# Reading an interface: substitutions against a SnoaL-like protein

The target is a SnoaL-like protein from Microbacterium agarici, and the sequence below may be just one domain of it. Proteins of this family typically fold as a curved beta sheet packed with helices.

Target sequence: MEINLPSDCGNAPRTIIVGEFVAKWAQGESDAVAEWLADEARWSIVGEGTHLGPRGSREAIPRITAERLDVLSIVAHGRFASCDGYLEAGTTRIAFSHVFRFAGASKSAKVAELRTYLVQTS

The site lies mostly on strands, with a short loop at V46 and G47. It mixes greasy and aromatic residues (V75, F80, F96, Y117, V119) with polar ones (S73, S82, S97, T121) and charged ones (E48, D84, R115).

The binder is a small helical protein. Its helices 1 and 2 do most of the touching, and a loop between them reaches H77.

Starting design: SERLREFVAQVVEHLALLVVMAAEGDLPPDLVQRVIRNHEPLVELAFDKSGSPADELRREFRQVIRVLRRMVDEVAERERRRQ

Predicted starting complex, target first:
């Protein structure tokens, strides 16, 4: 998989963590993604449903086997973060956005809430 | 449909929160502007795929985006004047 992360959204620890999270998510590595989820995490895929706990990662990884991830922006402040971009596989392109609320402000805090928007563009 | 309205409303809420954060000095205005620009085509594609009777909602979305972009521009102008 080709992975392109933005170089101009800052280098805060939370920004780096979000970049690693979205890369593992795009690769379908549900166990790696689950390590960031709090025990009571709520992961909502808007328009589809909500998954609870670290096992929610198994239901929330992309349904396509992506060949390319382009992350266009990463935002982080306090407990809040977000990212947006595209996944591509063959002629399929999916626009995504993830919105995170971490359980605390420390860089080691886990994700308490995650909201994901997905739209297939082609 | 109700799912499309909920999707659009949640995206607008997310972007509006970012604008407030920029106005409070918590986020760079240029980064927030980029996030708005990145979400606009995502929502437009959701409208395209929905099939139809959402023309009023689509117009309302575009109006809100114009307002949010203008607000971020004003924040950026104020910050440039101070620096």
């Amino acid at each position: 998989m080709e992975i392109n992360l933005p170089s101009d959204c800052g280098n805060a620890p939370r920004t780096i963590i979000v970049g690693e999270f979205v890369a593992k998510w795009a690769q379908g590595e549900s166990d790696a993604v689950a390590e960031w989820l709090a025990d009571e995490a709520r992961w909502s895929i808007v328009g589809e449903g909500t998954h609870l706990g670290p096992r929610g990662s198994r239901e929330a990884i992309p349904r396509i086997t992506a060949e390319r991830l382009d992350v266009l922006s990463i935002v982080a402040h306090g407990r809040f973060a977000s990212c947006d971009g595209y996944l591509e596989a063959g002629t399929t392109r999916i626009a995504f956005s993830h919105v995170f609320r971490f359980a605390g402000a420390s860089k080691s805090a886990k994700v308490a809430e995650l909201r994901t928007y997905l739209v297939q563009t082609s | 449909s109700e799912r499309l309205r909920e999707f659009v409303a949640q995206v607008v809420e997310h972007l509006a929160l970012l604008v407030v954060m920029a106005a409070e000095g918590d986020l760079p205005p240029d980064l927030v502007q980029r996030v708005i620009r990145n979400h606009e085509p995502l929502v437009e594609l959701a409208f395209d795929k929905s099939g139809s009777p959402a023309d009023e909602l689509r117009r309302e979305f575009r109006q809100v985006i114009r307002v949010l972009r203008r607000m971020v521009d004003e924040v950026a102008e104020r910050e440039r004047r101070r620096q």

No laboratory measurements stand behind this tutorial: the structures and the binding effects are all computational predictions. Each mutant is built on the best design so far, called the reference, and a substitution is carried forward only if its mutant becomes the new reference. Try to answer each question before reading on.

## F7->I

Binder residue F7, on helix 1, rests against target residues V46, Y117 and V119. Isoleucine is also greasy, but it is smaller and has no aromatic ring. How does the mutant compare with the starting design?

Result: The substitution is predicted to strongly diminish binding, so the starting design stays the reference. The model gives no trustworthy placement for I7, so its new contacts can't be read. A likely factor is the lost bulk beside Y117.

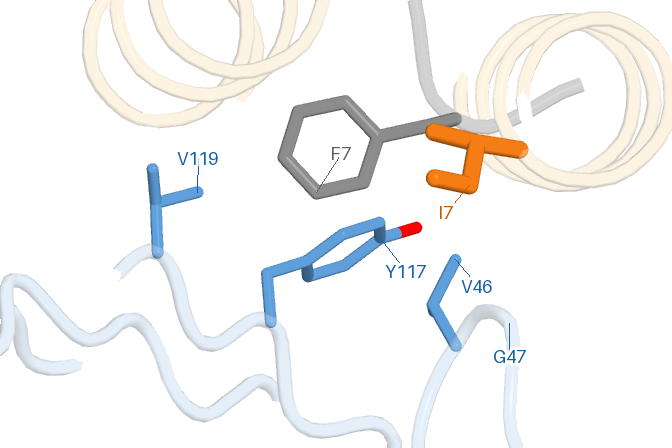
Binder substitution F7->I near target residues V46, G47, Y117 and V119, with the old side chain gray, the new one orange and the target blue. Throughout, dashed lines are the polar contacts of just the one model drawn; the discussion ignores those that don't recur across predictions.

## F7->I + L45->Q

The same F7 substitution now comes with a second one on helix 2, where binder L45 sits against target T121. Glutamine is polar where leucine is greasy. What does the pair do?

Result: This mutant is predicted to boost binding, and both substitutions carry forward into the new reference. I7 makes only light contact with V46 and Y117, while Q45 still rests on T121. Elsewhere, binder E6 now meets V46, and Q10 hydrogen-bonds to R115. Since F7->I alone does poorly, adding L45->Q makes the difference here, perhaps because a polar side chain suits T121. L45->Q by itself is untested.

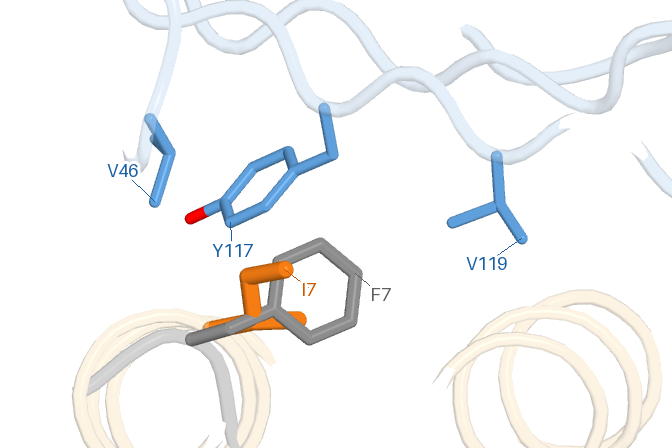
Binder substitution F7->I, in the mutant that also carries L45->Q, near target residues V46, Y117 and V119.

## E6->D + K49->E

In the reference, binder E6 on helix 1 leans on target V46, and K49 on helix 2 lightly touches Q120. Aspartate keeps E6's negative charge on a shorter side chain, while glutamate reverses the charge of K49. Does the interface tolerate both?

Result: Together they are predicted to diminish binding greatly, and the reference is unchanged. D6 only grazes V46, and E49 only grazes Q120 and T121. The shorter reach of D6 may contribute, but the pair can't be separated.

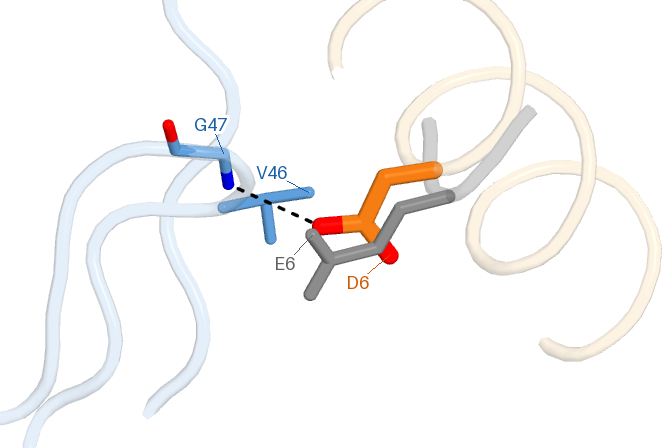
Binder substitution E6->D near target residues V46 and G47.

## I7->V

Binder I7 touches V46 and Y117 lightly. Valine is one carbon smaller and just as greasy. Can so small a trim matter?

Result: The mutant is predicted to diminish binding, by a plain rather than a large margin, and I7 stays. V7 lightly touches V46 and V119, and binder H14 loses its contact with F80. Valine probably fills the space less well, in line with the earlier loss of bulk at this position.

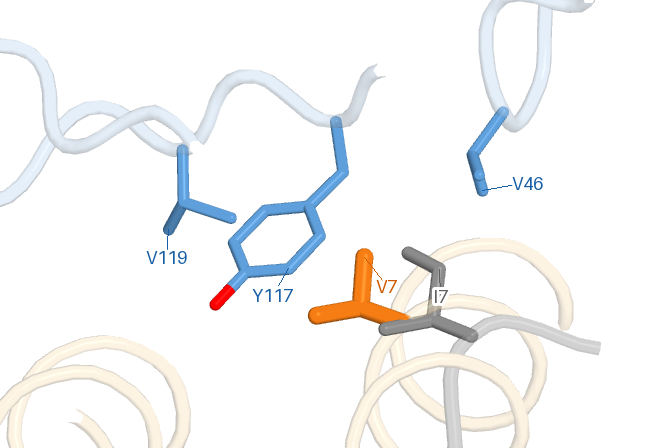
Binder substitution I7->V near target residues V46, Y117 and V119.

## D26->Q + L31->I

Binder D26, in the loop, packs against target H77 and hydrogen-bonds to it through its own backbone. L31, on helix 2, packs on V75. Glutamine removes D26's charge, and isoleucine keeps L31's size but changes its shape. What happens?

Result: Binding is predicted to fall sharply, so neither substitution is kept. Neither new side chain has a reliable modelled position, so the contacts offer no explanation, and the two effects can't be told apart.

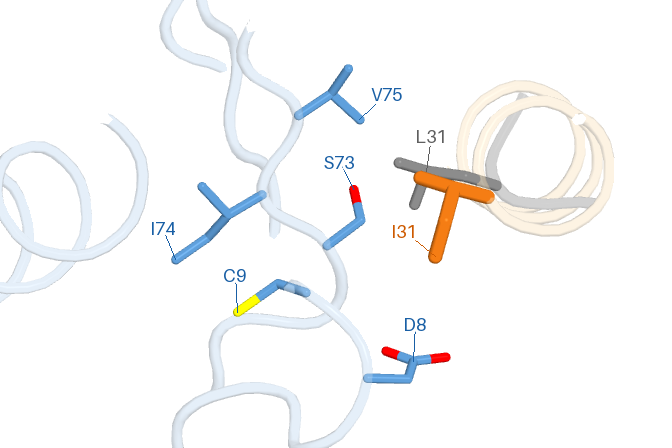
Binder substitution L31->I near target residues D8, C9, S73, I74 and V75.

## L18->M

Binder L18, on helix 1, packs against the aromatic ring of target F80. Methionine is similar in size, greasy and more flexible. Is it a fair swap?

Result: It is predicted to diminish binding by a large margin, and L18 remains. M18 packs on V75 instead of F80. The lost contact with F80 is a plausible reason.

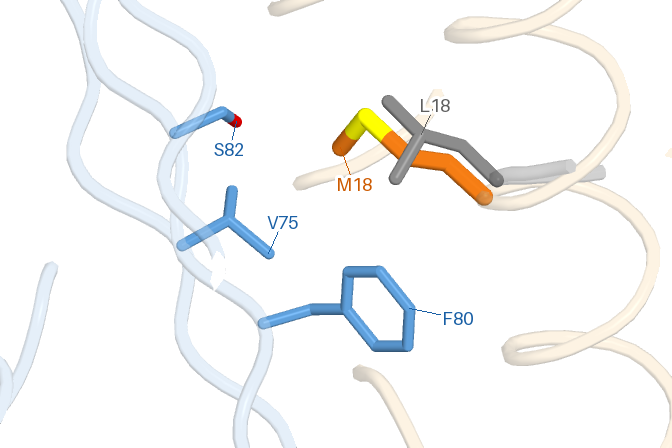
Binder substitution L18->M near target residues V75, F80 and S82.

## R34->S

Binder R34, on helix 2, forms a salt bridge with target D8, and its side chain hydrogen-bonds to the backbone of L72. Serine is short and uncharged. How much rides on this arginine?

Result: The mutant is predicted to bind far more weakly, so the reference keeps R34. S34 has no dependable placement in the model. Serine has no charge to pair with D8, which probably contributes.

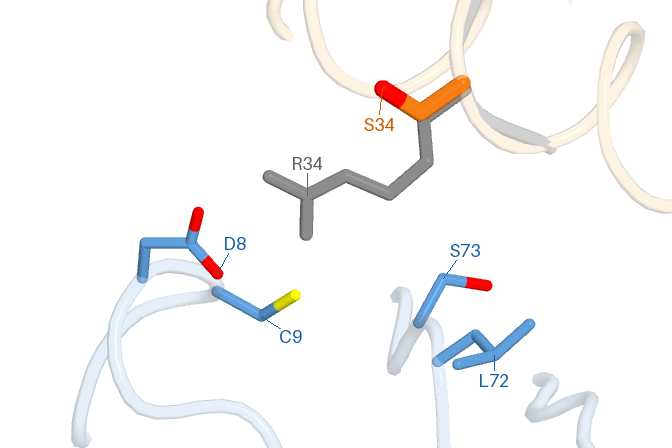
Binder substitution R34->S, with the mutant laid onto the earlier design's pose, near target residues D8, C9, L72 and S73.

## A46->S

Binder A46, on helix 2, packs on target V119. Serine is nearly as small but adds a hydroxyl group. Does the extra polarity help or hurt?

Result: It is predicted to hurt, with binding strongly diminished, and A46 stays. S46 holds no lasting contact with the target, and binder M21 shifts from F80 to H77. A polar group probably suits greasy V119 less well.

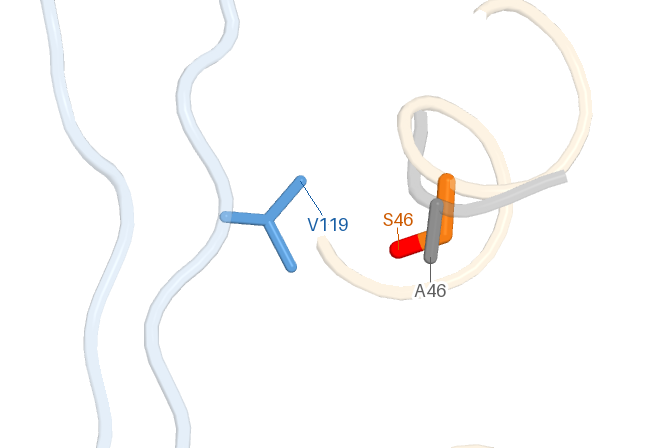
Binder substitution A46->S near target residue V119.

## R34->K + Q45->L

Binder R34 still pairs with D8 and the backbone of L72, and Q45 rests on T121. Lysine keeps the positive charge at 34, while leucine restores the starting design's residue at 45. Where does the balance fall?

Result: The pair is predicted to diminish binding strongly, and neither substitution is adopted. K34 keeps both of arginine's interactions and also packs on S73, so lost charge pairing doesn't explain the result. L45 moves to V119, where A46 no longer packs. Q10 also leaves V46, and D26 loses its backbone hydrogen bond to H77. Greasy L45 may be part of the cause, but the pair leaves this open.

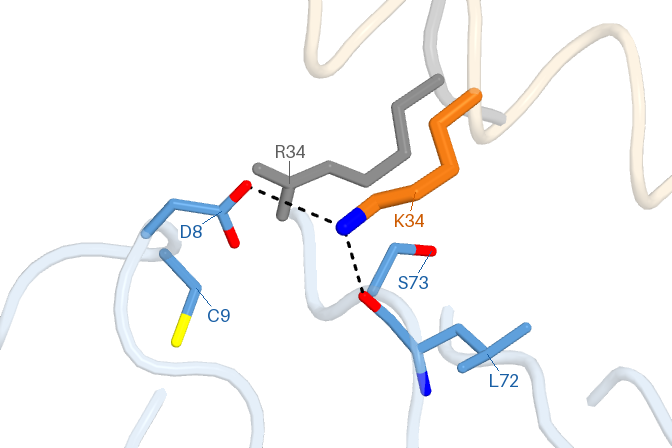
Binder substitution R34->K near target residues D8, C9, L72 and S73.

## E6->N + Q45->V

Binder E6 packs on V46, and Q45 on T121. Asparagine is shorter than glutamate and uncharged, and valine swaps a polar side chain for a small greasy one. What do you expect?

Result: The mutant is predicted to diminish binding, though less severely than many others, and the reference holds. N6 only brushes V46 and G47, whereas V45 still packs on T121. The side chain of K49 gains a hydrogen bond to the backbone of Q120, but A46 loses V119. The weaker contact at position 6 may matter, though the two substitutions can't be separated.

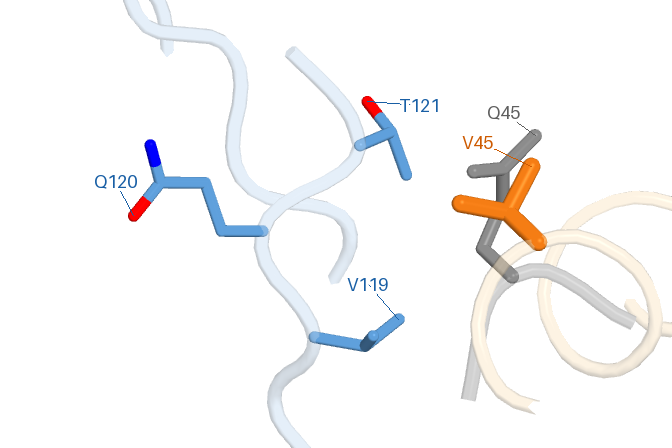
Binder substitution Q45->V near target residues V119, Q120 and T121.

## R34->N

R34 comes up again, with its salt bridge to D8 and its hydrogen bond to the backbone of L72. Asparagine is polar, but shorter and uncharged. Is polarity enough?

Result: Apparently not: binding is predicted to drop by a large margin, and R34 stays. N34 settles on nothing in the target. E6 also loses V46, and Q10 loses its hydrogen bonds to R115 and, through its backbone, to Y117. The missing positive charge is a likely reason.

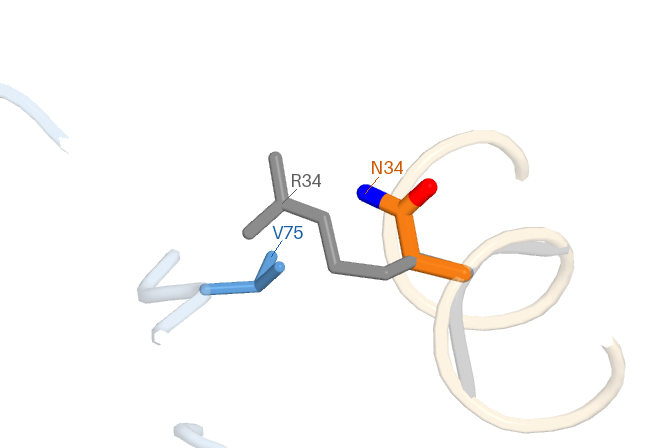
Binder substitution R34->N, with the old binder laid onto the new pose, near target residue V75.

## N38->Q

Binder N38, on helix 2, packs on target L72 and D84 and hydrogen-bonds to D84. Glutamine carries the same amide group on a side chain one carbon longer. What can one carbon do?

Result: This substitution is predicted to boost binding strongly, and Q38 joins I7 and Q45 in the new reference. Its side chain hydrogen-bonds to S73, to S82 and to the backbone of S82, and it packs on S82, C83 and D84. E6 shifts from V46 to G47, H14 trades F80 for R115, P28 gains H77, and L17 loses F80. The longer amide probably suits this polar patch better.

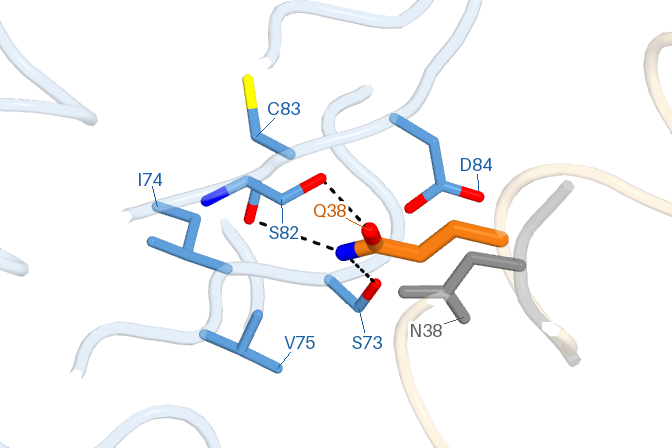
Binder substitution N38->Q, with the old binder laid onto the new pose, near target residues S73, I74, V75, S82, C83 and D84.

## V11->A + Q63->A

Binder V11, on helix 1, packs on target Y117. Q63, on helix 3, has no steady contact with the target. Alanine shortens both. Does the interface notice?

Result: The mutant is predicted to diminish binding greatly, so both original residues stay. No reliable pose shows where the alanines end up. Lost greasy surface against Y117 is one possible reason, but Q63->A can't be ruled out as a contributor.

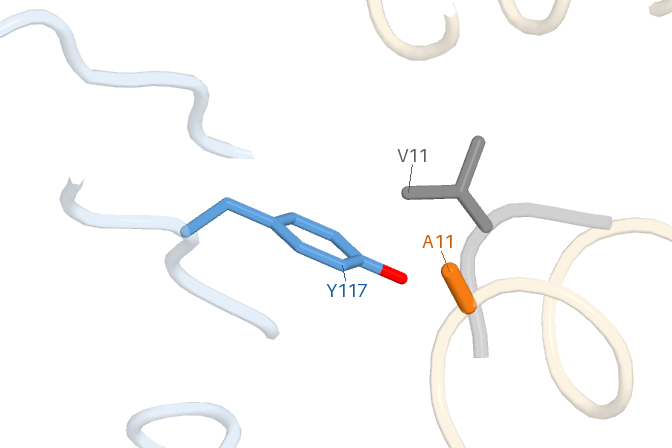
Binder substitution V11->A near target residue Y117.

## R34->E + H39->L

In the current reference, R34 packs on V75 rather than pairing with D8. H39, also on helix 2, packs on S97 and Y117 and hydrogen-bonds to S97. Glutamate reverses the charge at 34, and leucine can't hydrogen-bond through its side chain. What follows?

Result: Binding is predicted to weaken severely, and the reference is untouched. The model places neither new residue with confidence. Losing the H39 bond to S97 could matter, as could the charge reversal, and nothing here separates them.

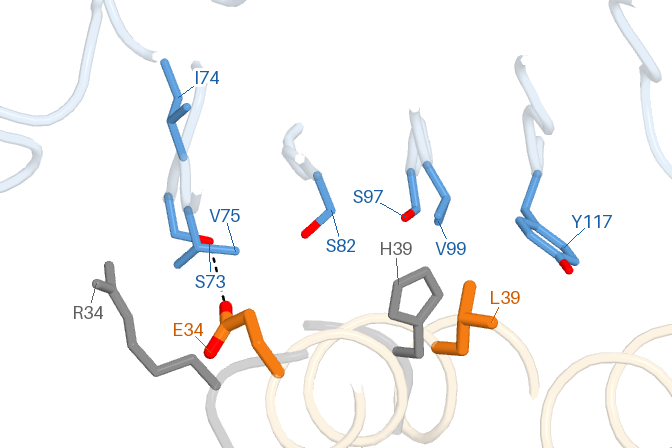
Binder substitutions H39->L and R34->E near target residues S73, I74, V75, S82, S97, V99 and Y117.

## L27->Q + R34->L

Binder L27, in the loop, packs on H77, and R34 packs on V75. Glutamine makes position 27 polar, while leucine makes position 34 greasy and uncharged. Could a greasy residue suit V75 better?

Result: The pair is predicted to diminish binding by a large margin and isn't carried forward. Neither new side chain is placed reliably, so the contacts don't explain the drop, and either substitution could be responsible.

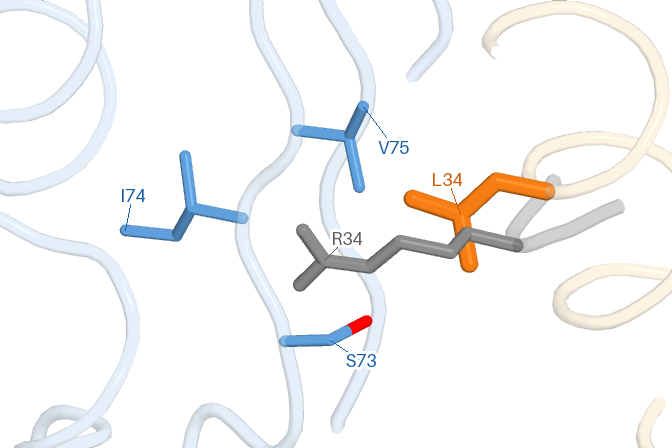
Binder substitution R34->L near target residues S73, I74 and V75.

## Q10->P + L18->F

Binder Q10, on helix 1, packs on V46 and Y117 and hydrogen-bonds to R115. L18 packs on F80. Proline is rigid, and phenylalanine offers F80 a second ring. How does the helix respond?

Result: The mutant is predicted to bind much more weakly, so Q10 and L18 stay. Neither new residue has a reliable position. Proline commonly disrupts helices, a likely contributor, but the effect of L18->F remains unknown.

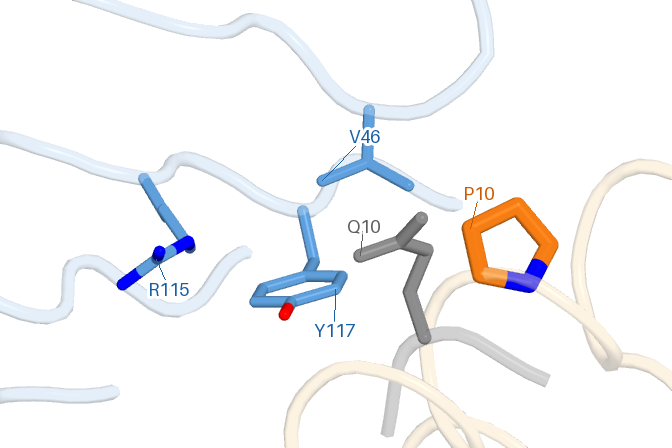
Binder substitution Q10->P near target residues V46, R115 and Y117.

## V11->F

V11 returns, alone this time, still packed on Y117. Phenylalanine is much larger and aromatic. Does more surface mean more binding?

Result: No, it is predicted to diminish binding strongly, and V11 is retained. F11 does pack on Y117, and L42 gains A95. But Q10 loses Y117, and Q38 loses its packing on S82 and its hydrogen bond to that residue's backbone. The added bulk may disturb these neighbors.

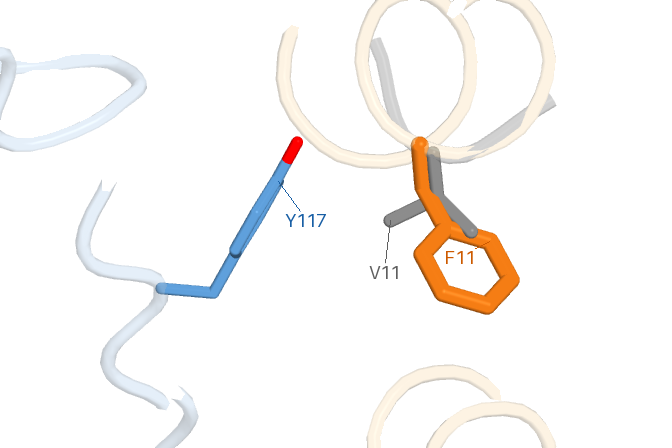
Binder substitution V11->F near target residue Y117.

## L42->M

Binder L42, on helix 2, packs on F96, S97, Y117 and V119. Methionine is greasy, flexible and about as large. Is it equivalent?

Result: The model says not: binding is predicted to diminish greatly, and L42 stays. M42 touches only A95 and V119. Q38 gains L72 and H39 gains D84, but E6 loses G47, H14 loses R115 and L31 loses A76. The smaller set of contacts at position 42 is a plausible reason.

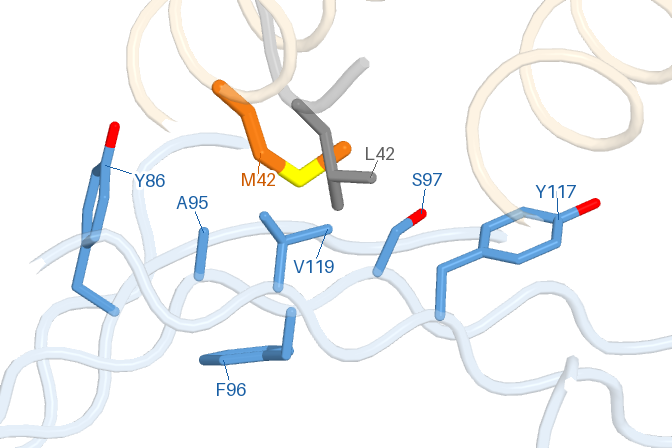
Binder substitution L42->M near target residues Y86, A95, F96, S97, Y117 and V119.

## The best design

The best design carries F7->I, L45->Q and N38->Q, and is predicted to bind far more strongly than the starting design.

Final design: SERLREIVAQVVEHLALLVVMAAEGDLPPDLVQRVIRQHEPLVEQAFDKSGSPADELRREFRQVIRVLRRMVDEVAERERRRQ

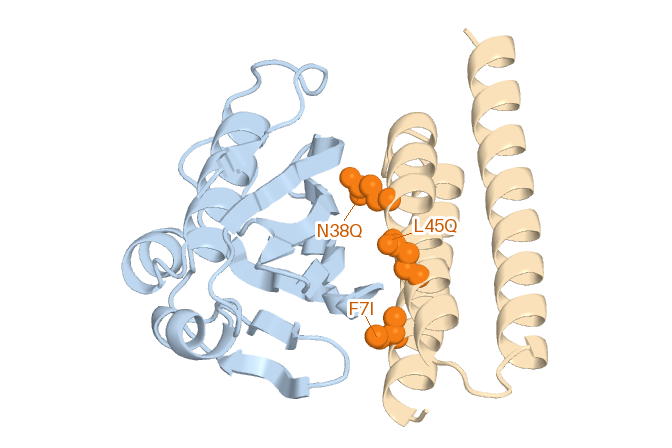
The whole final complex, with the target pale blue, the binder pale orange and the side chains that differ from the start shown as orange spheres.

## What this target wants from a binder

The predictions favor a greasy helix 1 with well-fitted side chains. Position 11 does best with valine against Y117: phenylalanine alone does poorly, as does alanine in a pair. Position 18 favors leucine against F80 over methionine. At position 7, isoleucine beats valine once glutamine is at 45.

On helix 2, position 38 wants a glutamine, long enough to hydrogen-bond with S73 and S82. Position 34 favors arginine: serine and asparagine fail alone, and lysine, glutamate and leucine fail in pairs. Its contacts change between references, so the reason isn't settled. Position 42 favors leucine, and position 46 a small, greasy alanine against V119. Glutamine at 45, near Y86 and T121, looks better than leucine or valine, though both reversals came with other substitutions.

The predictions advise against adding polarity beside V119, trading leucine for methionine at 18 or 42, and adding bulk at 11. Proline within helix 1 is a sensible thing to avoid, though it was tested only in a pair. Evidence is also shared at positions 6, 26, 27, 31, 39 and 49, so keeping their present residues is the cautious choice, not a proven need.